Target, IrrE N-terminal-like domain-containing protein: MDATTMPLANINKIKHDFPDLNFEKGETFSWDPNSRTIYYEKLSSKQDLAQLLHEIAHAKLDHKNYQRDIQLIDIERSAWEYAINDLAPKYSLKLKMDDSAIQEFLDSYRDWLHKRSLCPQCDAVGLQKDNATYRCLSCSTEWRVNQAKSCQLKRYQIK

Starting minibinder: DKISRILKEAYKEVKLQVKSGNPDDETIEEYIEQLAWNAKKKYGLSYEEENKLIVLLKELFSELR

All structures and outcomes here are computed predictions, and none comes from an assay.

With glutamine in place of the binder's Tyr31, the complex shows impaired predicted binding. The tyrosine lies against target Val125, Gly126, Leu127 and Leu137, whereas the variant cannot be placed reliably on the target. This largely nonpolar patch probably needs a broad ring to cover it. The starting design remains the incumbent.

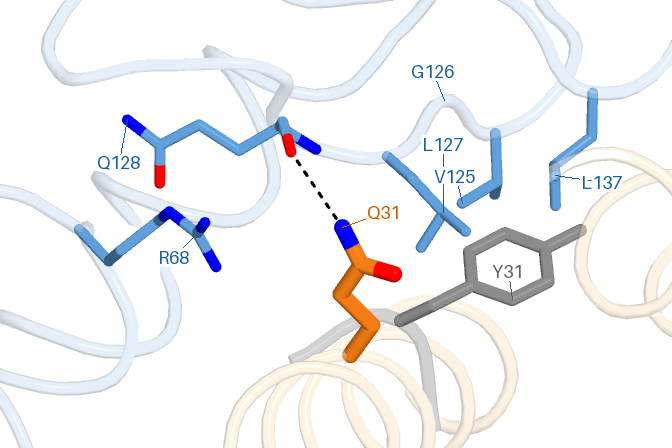
Glutamine in place of Tyr31 near target Val125, Gly126, Leu127 and Leu137, with the old side chain gray, the new one orange and target residues blue. Here and below, any dashes link polar atoms that lie close in one sampled model; only those that persist from model to model count as bonds in the text.

The variant with tryptophan in place of Glu26, set against the incumbent, is predicted to be an equivalent binder. The pose shifts, and position 26 trades target Arg68 for Asp74. Binder Glu30 switches its salt bridge from target Arg68 to Arg77, and binder Glu33 gains one with target Arg110. Gains and losses seem to cancel, and the incumbent stays.

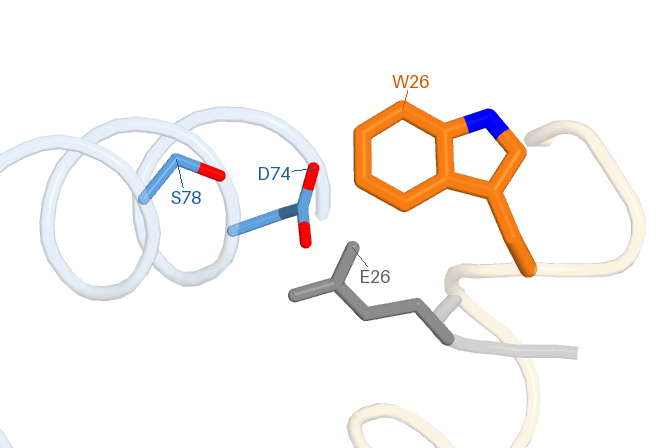
Tryptophan in place of Glu26 near target Asp74 and Ser78, with the old binder overlaid on the new pose.

The sequence with serine in place of Glu13 and tyrosine in place of Gln17 is expected to bind with about the same tightness. Position 13 only grazes the target with either side chain. Tyr17 keeps the glutamine's contact with target Leu137 and also reaches Leu127, but the pair brings no net benefit and is not retained.

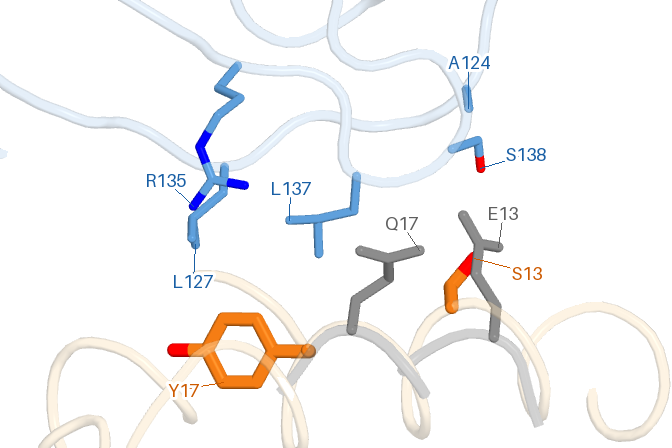
Serine in place of Glu13 and tyrosine in place of Gln17, near target Ala124, Leu127 and Leu137.

In the variant with alanine in place of Thr27, the modelled interaction is strengthened. Threonine hydrogen-bonds to target Arg68 and rests on Leu127, while alanine only brushes them. The contacts do not explain the gain, though alanine's greater helix propensity may help the binder's second helix. This variant becomes the incumbent.

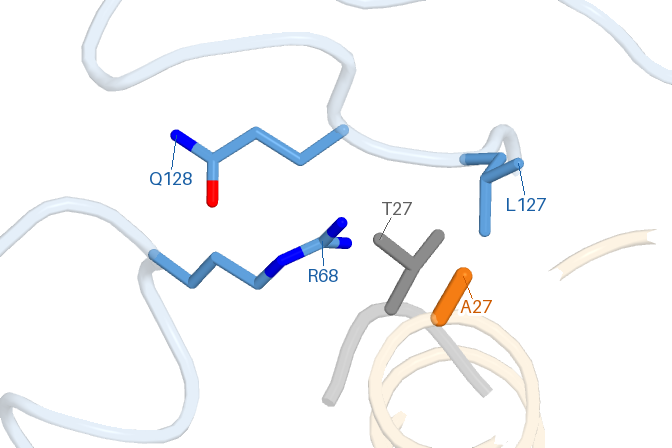
Alanine in place of Thr27 near target Arg68, Leu127 and Gln128.

With valine in place of Tyr31, predicted binding is impaired. The tyrosine covers target Val125, Leu127 and Leu137, and without it there is again no dependable pose. Since both polar glutamine and small, nonpolar valine fall short, the ring's size and shape appear to matter beyond hydrophobicity alone. Tyr31 stays.

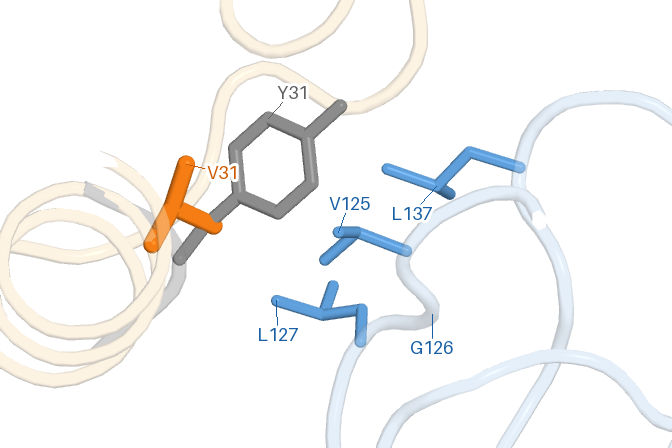
Valine in place of Tyr31 near target Val125, Gly126, Leu127 and Leu137.

The variant with leucine in place of Gln34 is computed to bind about as well as the incumbent. Glutamine touches target Ser117 and Val125, and leucine adds Leu113 and His114. The site accepts a nonpolar side chain, but the wider contact brings no evident advantage, and the replacement is dropped.

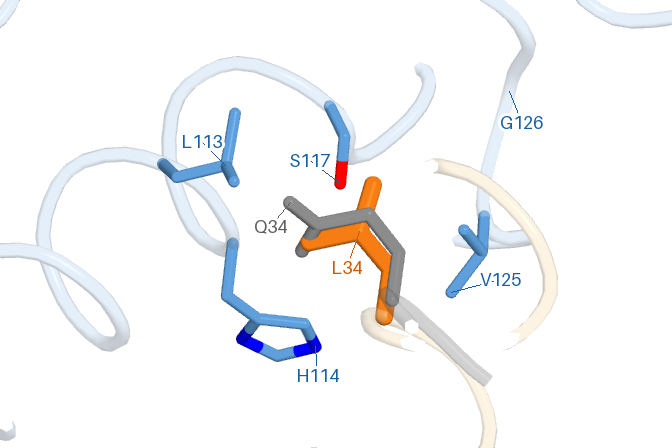
Leucine in place of Gln34 near target Leu113, His114, Ser117 and Val125.

The sequence with aspartate in place of Asn38 is predicted to bind more tightly. Both side chains hydrogen-bond to target His114 and sit against it and Val125. With the partners unchanged, a plausible explanation is that a charged carboxylate accepts the histidine's hydrogen bond better than an amide does. Asp38 is carried forward.

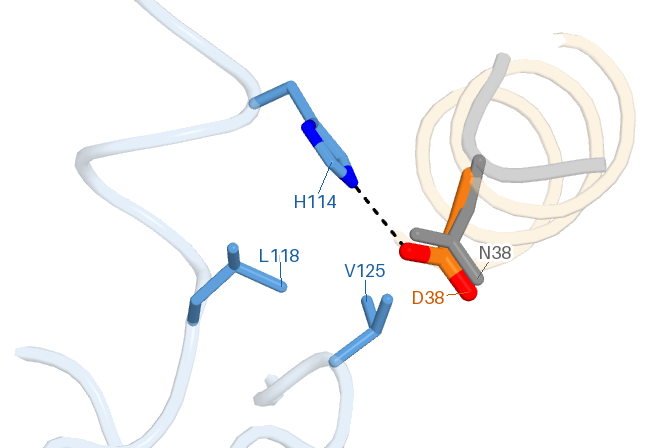
Aspartate in place of Asn38 near target His114, Leu118 and Val125.

In the variant with tyrosine in place of Glu33, the computed interaction is strengthened. Tyrosine keeps the contact with target Ile70 and adds a backbone hydrogen bond with Arg110, although binder Glu30 loses its hydrogen bond to target Tyr134. A ring is likely a better neighbor for isoleucine than a carboxylate is. Tyr33 joins the incumbent.

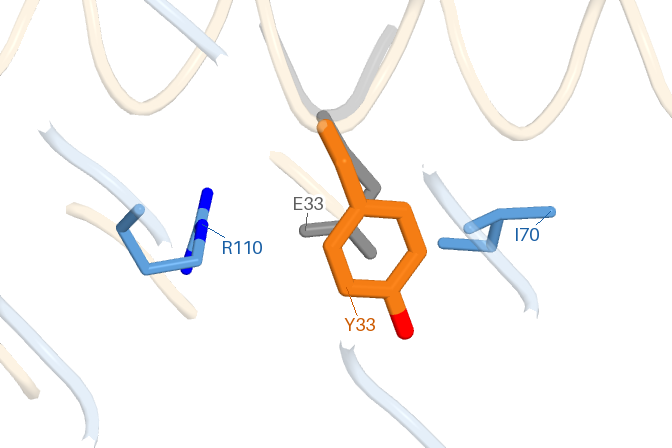
Tyrosine in place of Glu33 near target Ile70 and Arg110.

With asparagine in place of Leu16, glutamate in place of Asn22, asparagine in place of Glu30 and phenylalanine in place of Gln34, the complex shows improved predicted binding. Positions 16 and 22 have no lasting target contact before or after. Glu30 sits close to the like charge of target Asp69, whereas neutral Asn30 hydrogen-bonds to the backbone of target Asp69 and Ile70 and to Gln128. Phe34 keeps target Leu113 and exchanges Ser117 for Asp69 and His114.

Elsewhere, binder Tyr33 gains contact with target Ile73, while binder Glu26 loses its links to target Arg68 and Gln71. Relief of repulsion and aromatic packing could both contribute, but no single replacement can be credited. All four are kept.

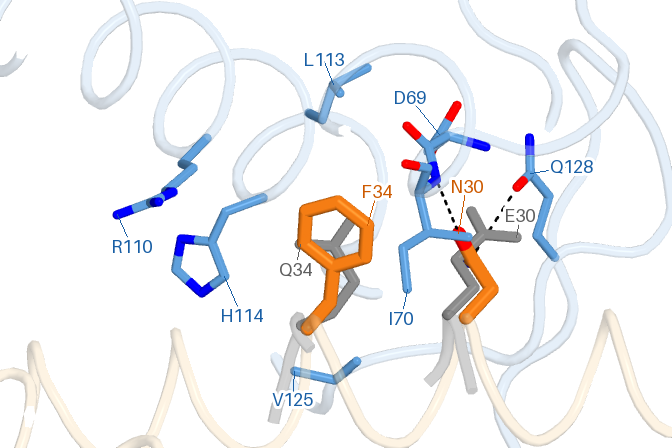
Asparagine in place of Glu30 and phenylalanine in place of Gln34, near target Asp69, Ile70, Leu113, His114 and Gln128.

The variant with valine in place of Glu26 is a predicted equal of the incumbent. Glutamate now only skims target Arg68 and Gln71, and valine settles against Arg68. As with tryptophan earlier, the identity of this side chain seems to matter little. Glu26 remains.

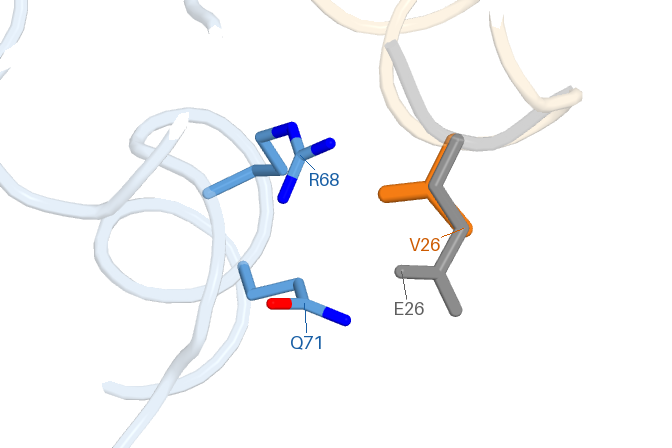
Valine in place of Glu26 near target Arg68 and Gln71.

The sequence with phenylalanine in place of Gln17 and lysine in place of Pro23 is expected to bind more tightly. Gln17 hydrogen-bonds to target Arg135 and touches Leu137, while Phe17 gives up that bond and spans target Leu127 and Leu137. Lys23 abandons the proline's contact with Leu127, which binder Glu22 now meets and binder Tyr31 leaves. A ring suits the two leucines, but tyrosine reached both in an earlier pairing without a net gain, and the loop change may also contribute. Both replacements enter the incumbent.

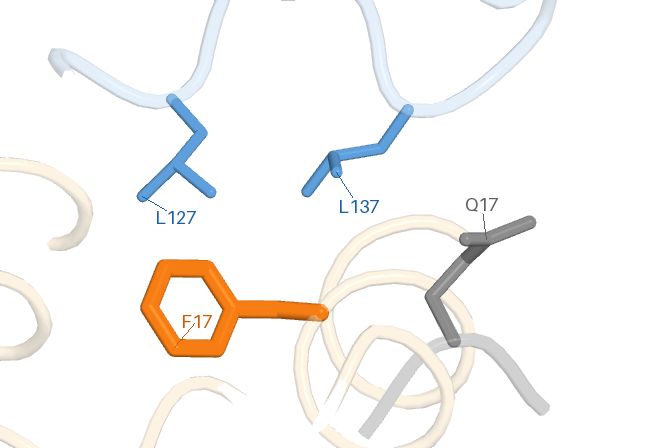
Phenylalanine in place of Gln17 near target Leu127 and Leu137, with the old binder overlaid on the new pose.

In the variant with alanine in place of Glu29, the modelled interaction is preserved. Either side chain makes only glancing contact with target Ile70, suggesting that the position is peripheral. The incumbent is unchanged.

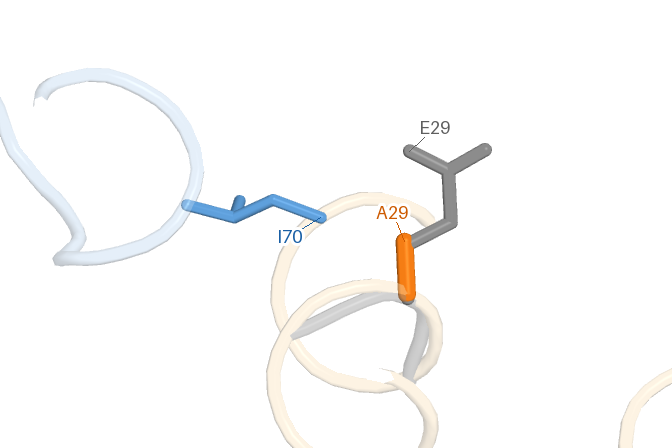
Alanine in place of Glu29 near target Ile70.

With alanine in place of Glu29 and methionine in place of Leu56, predicted binding is essentially unchanged. Position 29 again just grazes target Ile70, and position 56, in the binder's third helix, has no persistent target contact with either residue. Neither replacement is adopted.

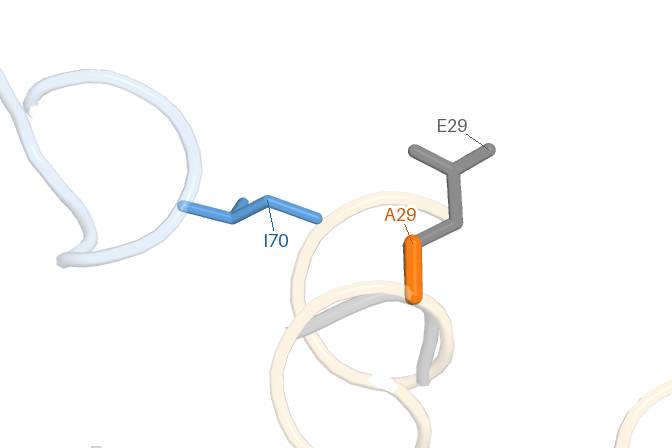
Alanine in place of Glu29, from the paired variant, near target Ile70.

The variant with tryptophan in place of Tyr33 is predicted to be a weaker binder than the incumbent. Tyrosine lies against target Ile70, Ile73 and Arg110 and hydrogen-bonds to the arginine. Tryptophan still touches Ile70 and Arg110 but loses Ile73 and the bond, and binder Asn30 loses its hydrogen bond to target Gln128. New contacts elsewhere, including a salt bridge from binder Glu26 to target Arg68, apparently do not compensate. The bulkier ring, lacking a hydroxyl, probably fits less well, and Tyr33 is retained.

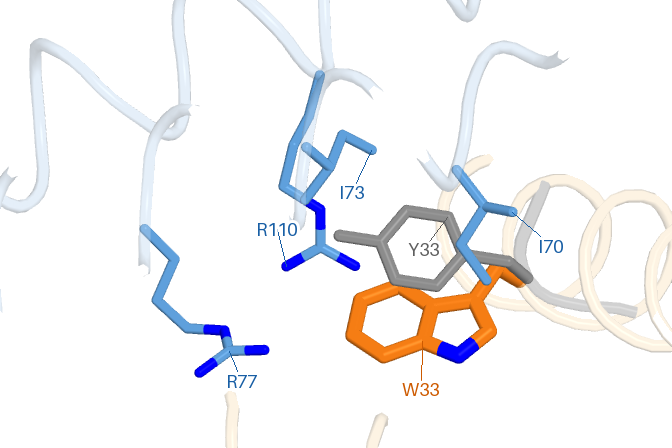
Tryptophan in place of Tyr33 near target Ile70, Ile73, Arg77 and Arg110.

The sequence with aspartate in place of Glu26 is computed to bind with similar tightness. Glutamate hydrogen-bonds to target Gln71 in the incumbent, while the shorter aspartate scarcely reaches Gln71 or Arg68. Binder Phe34 picks up target Ile73. The lost bond seems dispensable, in keeping with this position's tolerance, and the incumbent stands.

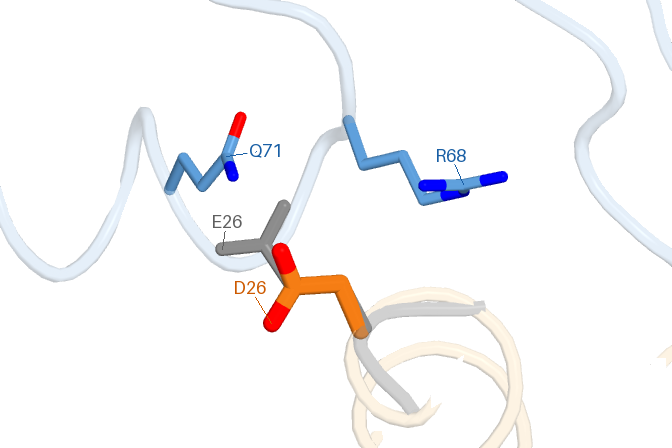
Aspartate in place of Glu26 near target Arg68 and Gln71.

In the variant with arginine in place of Tyr47, the predicted interaction is preserved. Tyrosine rests on target Asp107 and hydrogen-bonds to it. Arginine forms no salt bridge there and instead lies near the like charge of target Arg77, while binder Phe34 again gains target Ile73. The contacts do not readily explain why the exchange costs so little. Tyr47 is kept.

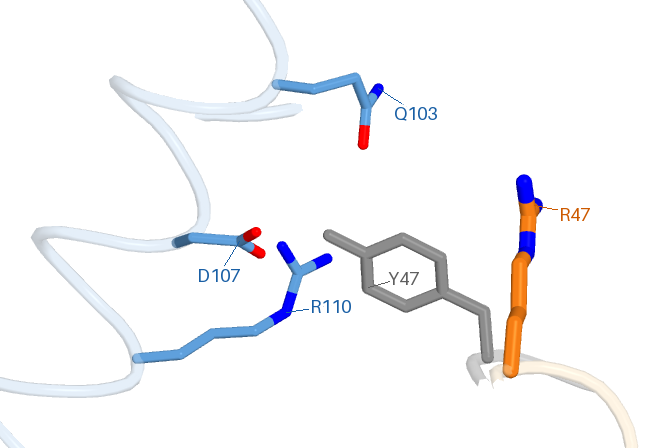
Arginine in place of Tyr47 near target Gln103, Asp107 and Arg110.

The best design overall carries Asn16, Phe17, Glu22, Lys23, Ala27, Asn30, Tyr33, Phe34 and Asp38. Its interface is modelled with confidence, and it is predicted to bind far better than the starting design.

Final sequence: DKISRILKEAYKEVKNFVKSGEKDDEAIENYIYFLAWDAKKKYGLSYEEENKLIVLLKELFSELR

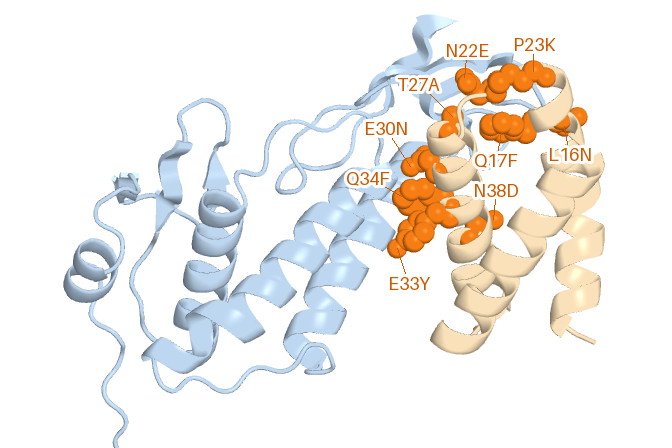
The final complex, with the target pale blue, the binder pale orange and side chains that differ from the start as orange spheres.

The predictions favor a binder whose second helix lays aromatic rings on the target's nonpolar patches. The clearest preferences are Tyr31 over target Val125, Gly126 and Leu137, and Tyr33 against target Ile70, Ile73 and Arg110. Alanine is favored over threonine at binder position 27, and aspartate over asparagine at 38, facing target His114.

Favored only as parts of combined changes are neutral Asn30 beside target Asp69, Phe34 on target Leu113 and His114, and Phe17 across target Leu127 and Leu137. Binder Leu35 on target Val125, Trp37 along target Asp107, Arg110, Asp111 and His114, and Lys41 paired with target Asp111 also carry the interface, though none is varied here. Binder positions 26, 29 and 47 tolerate the replacements tried. The predictions argue against glutamine or valine at 31, tryptophan at 33 and, more tentatively, a negative charge at 30.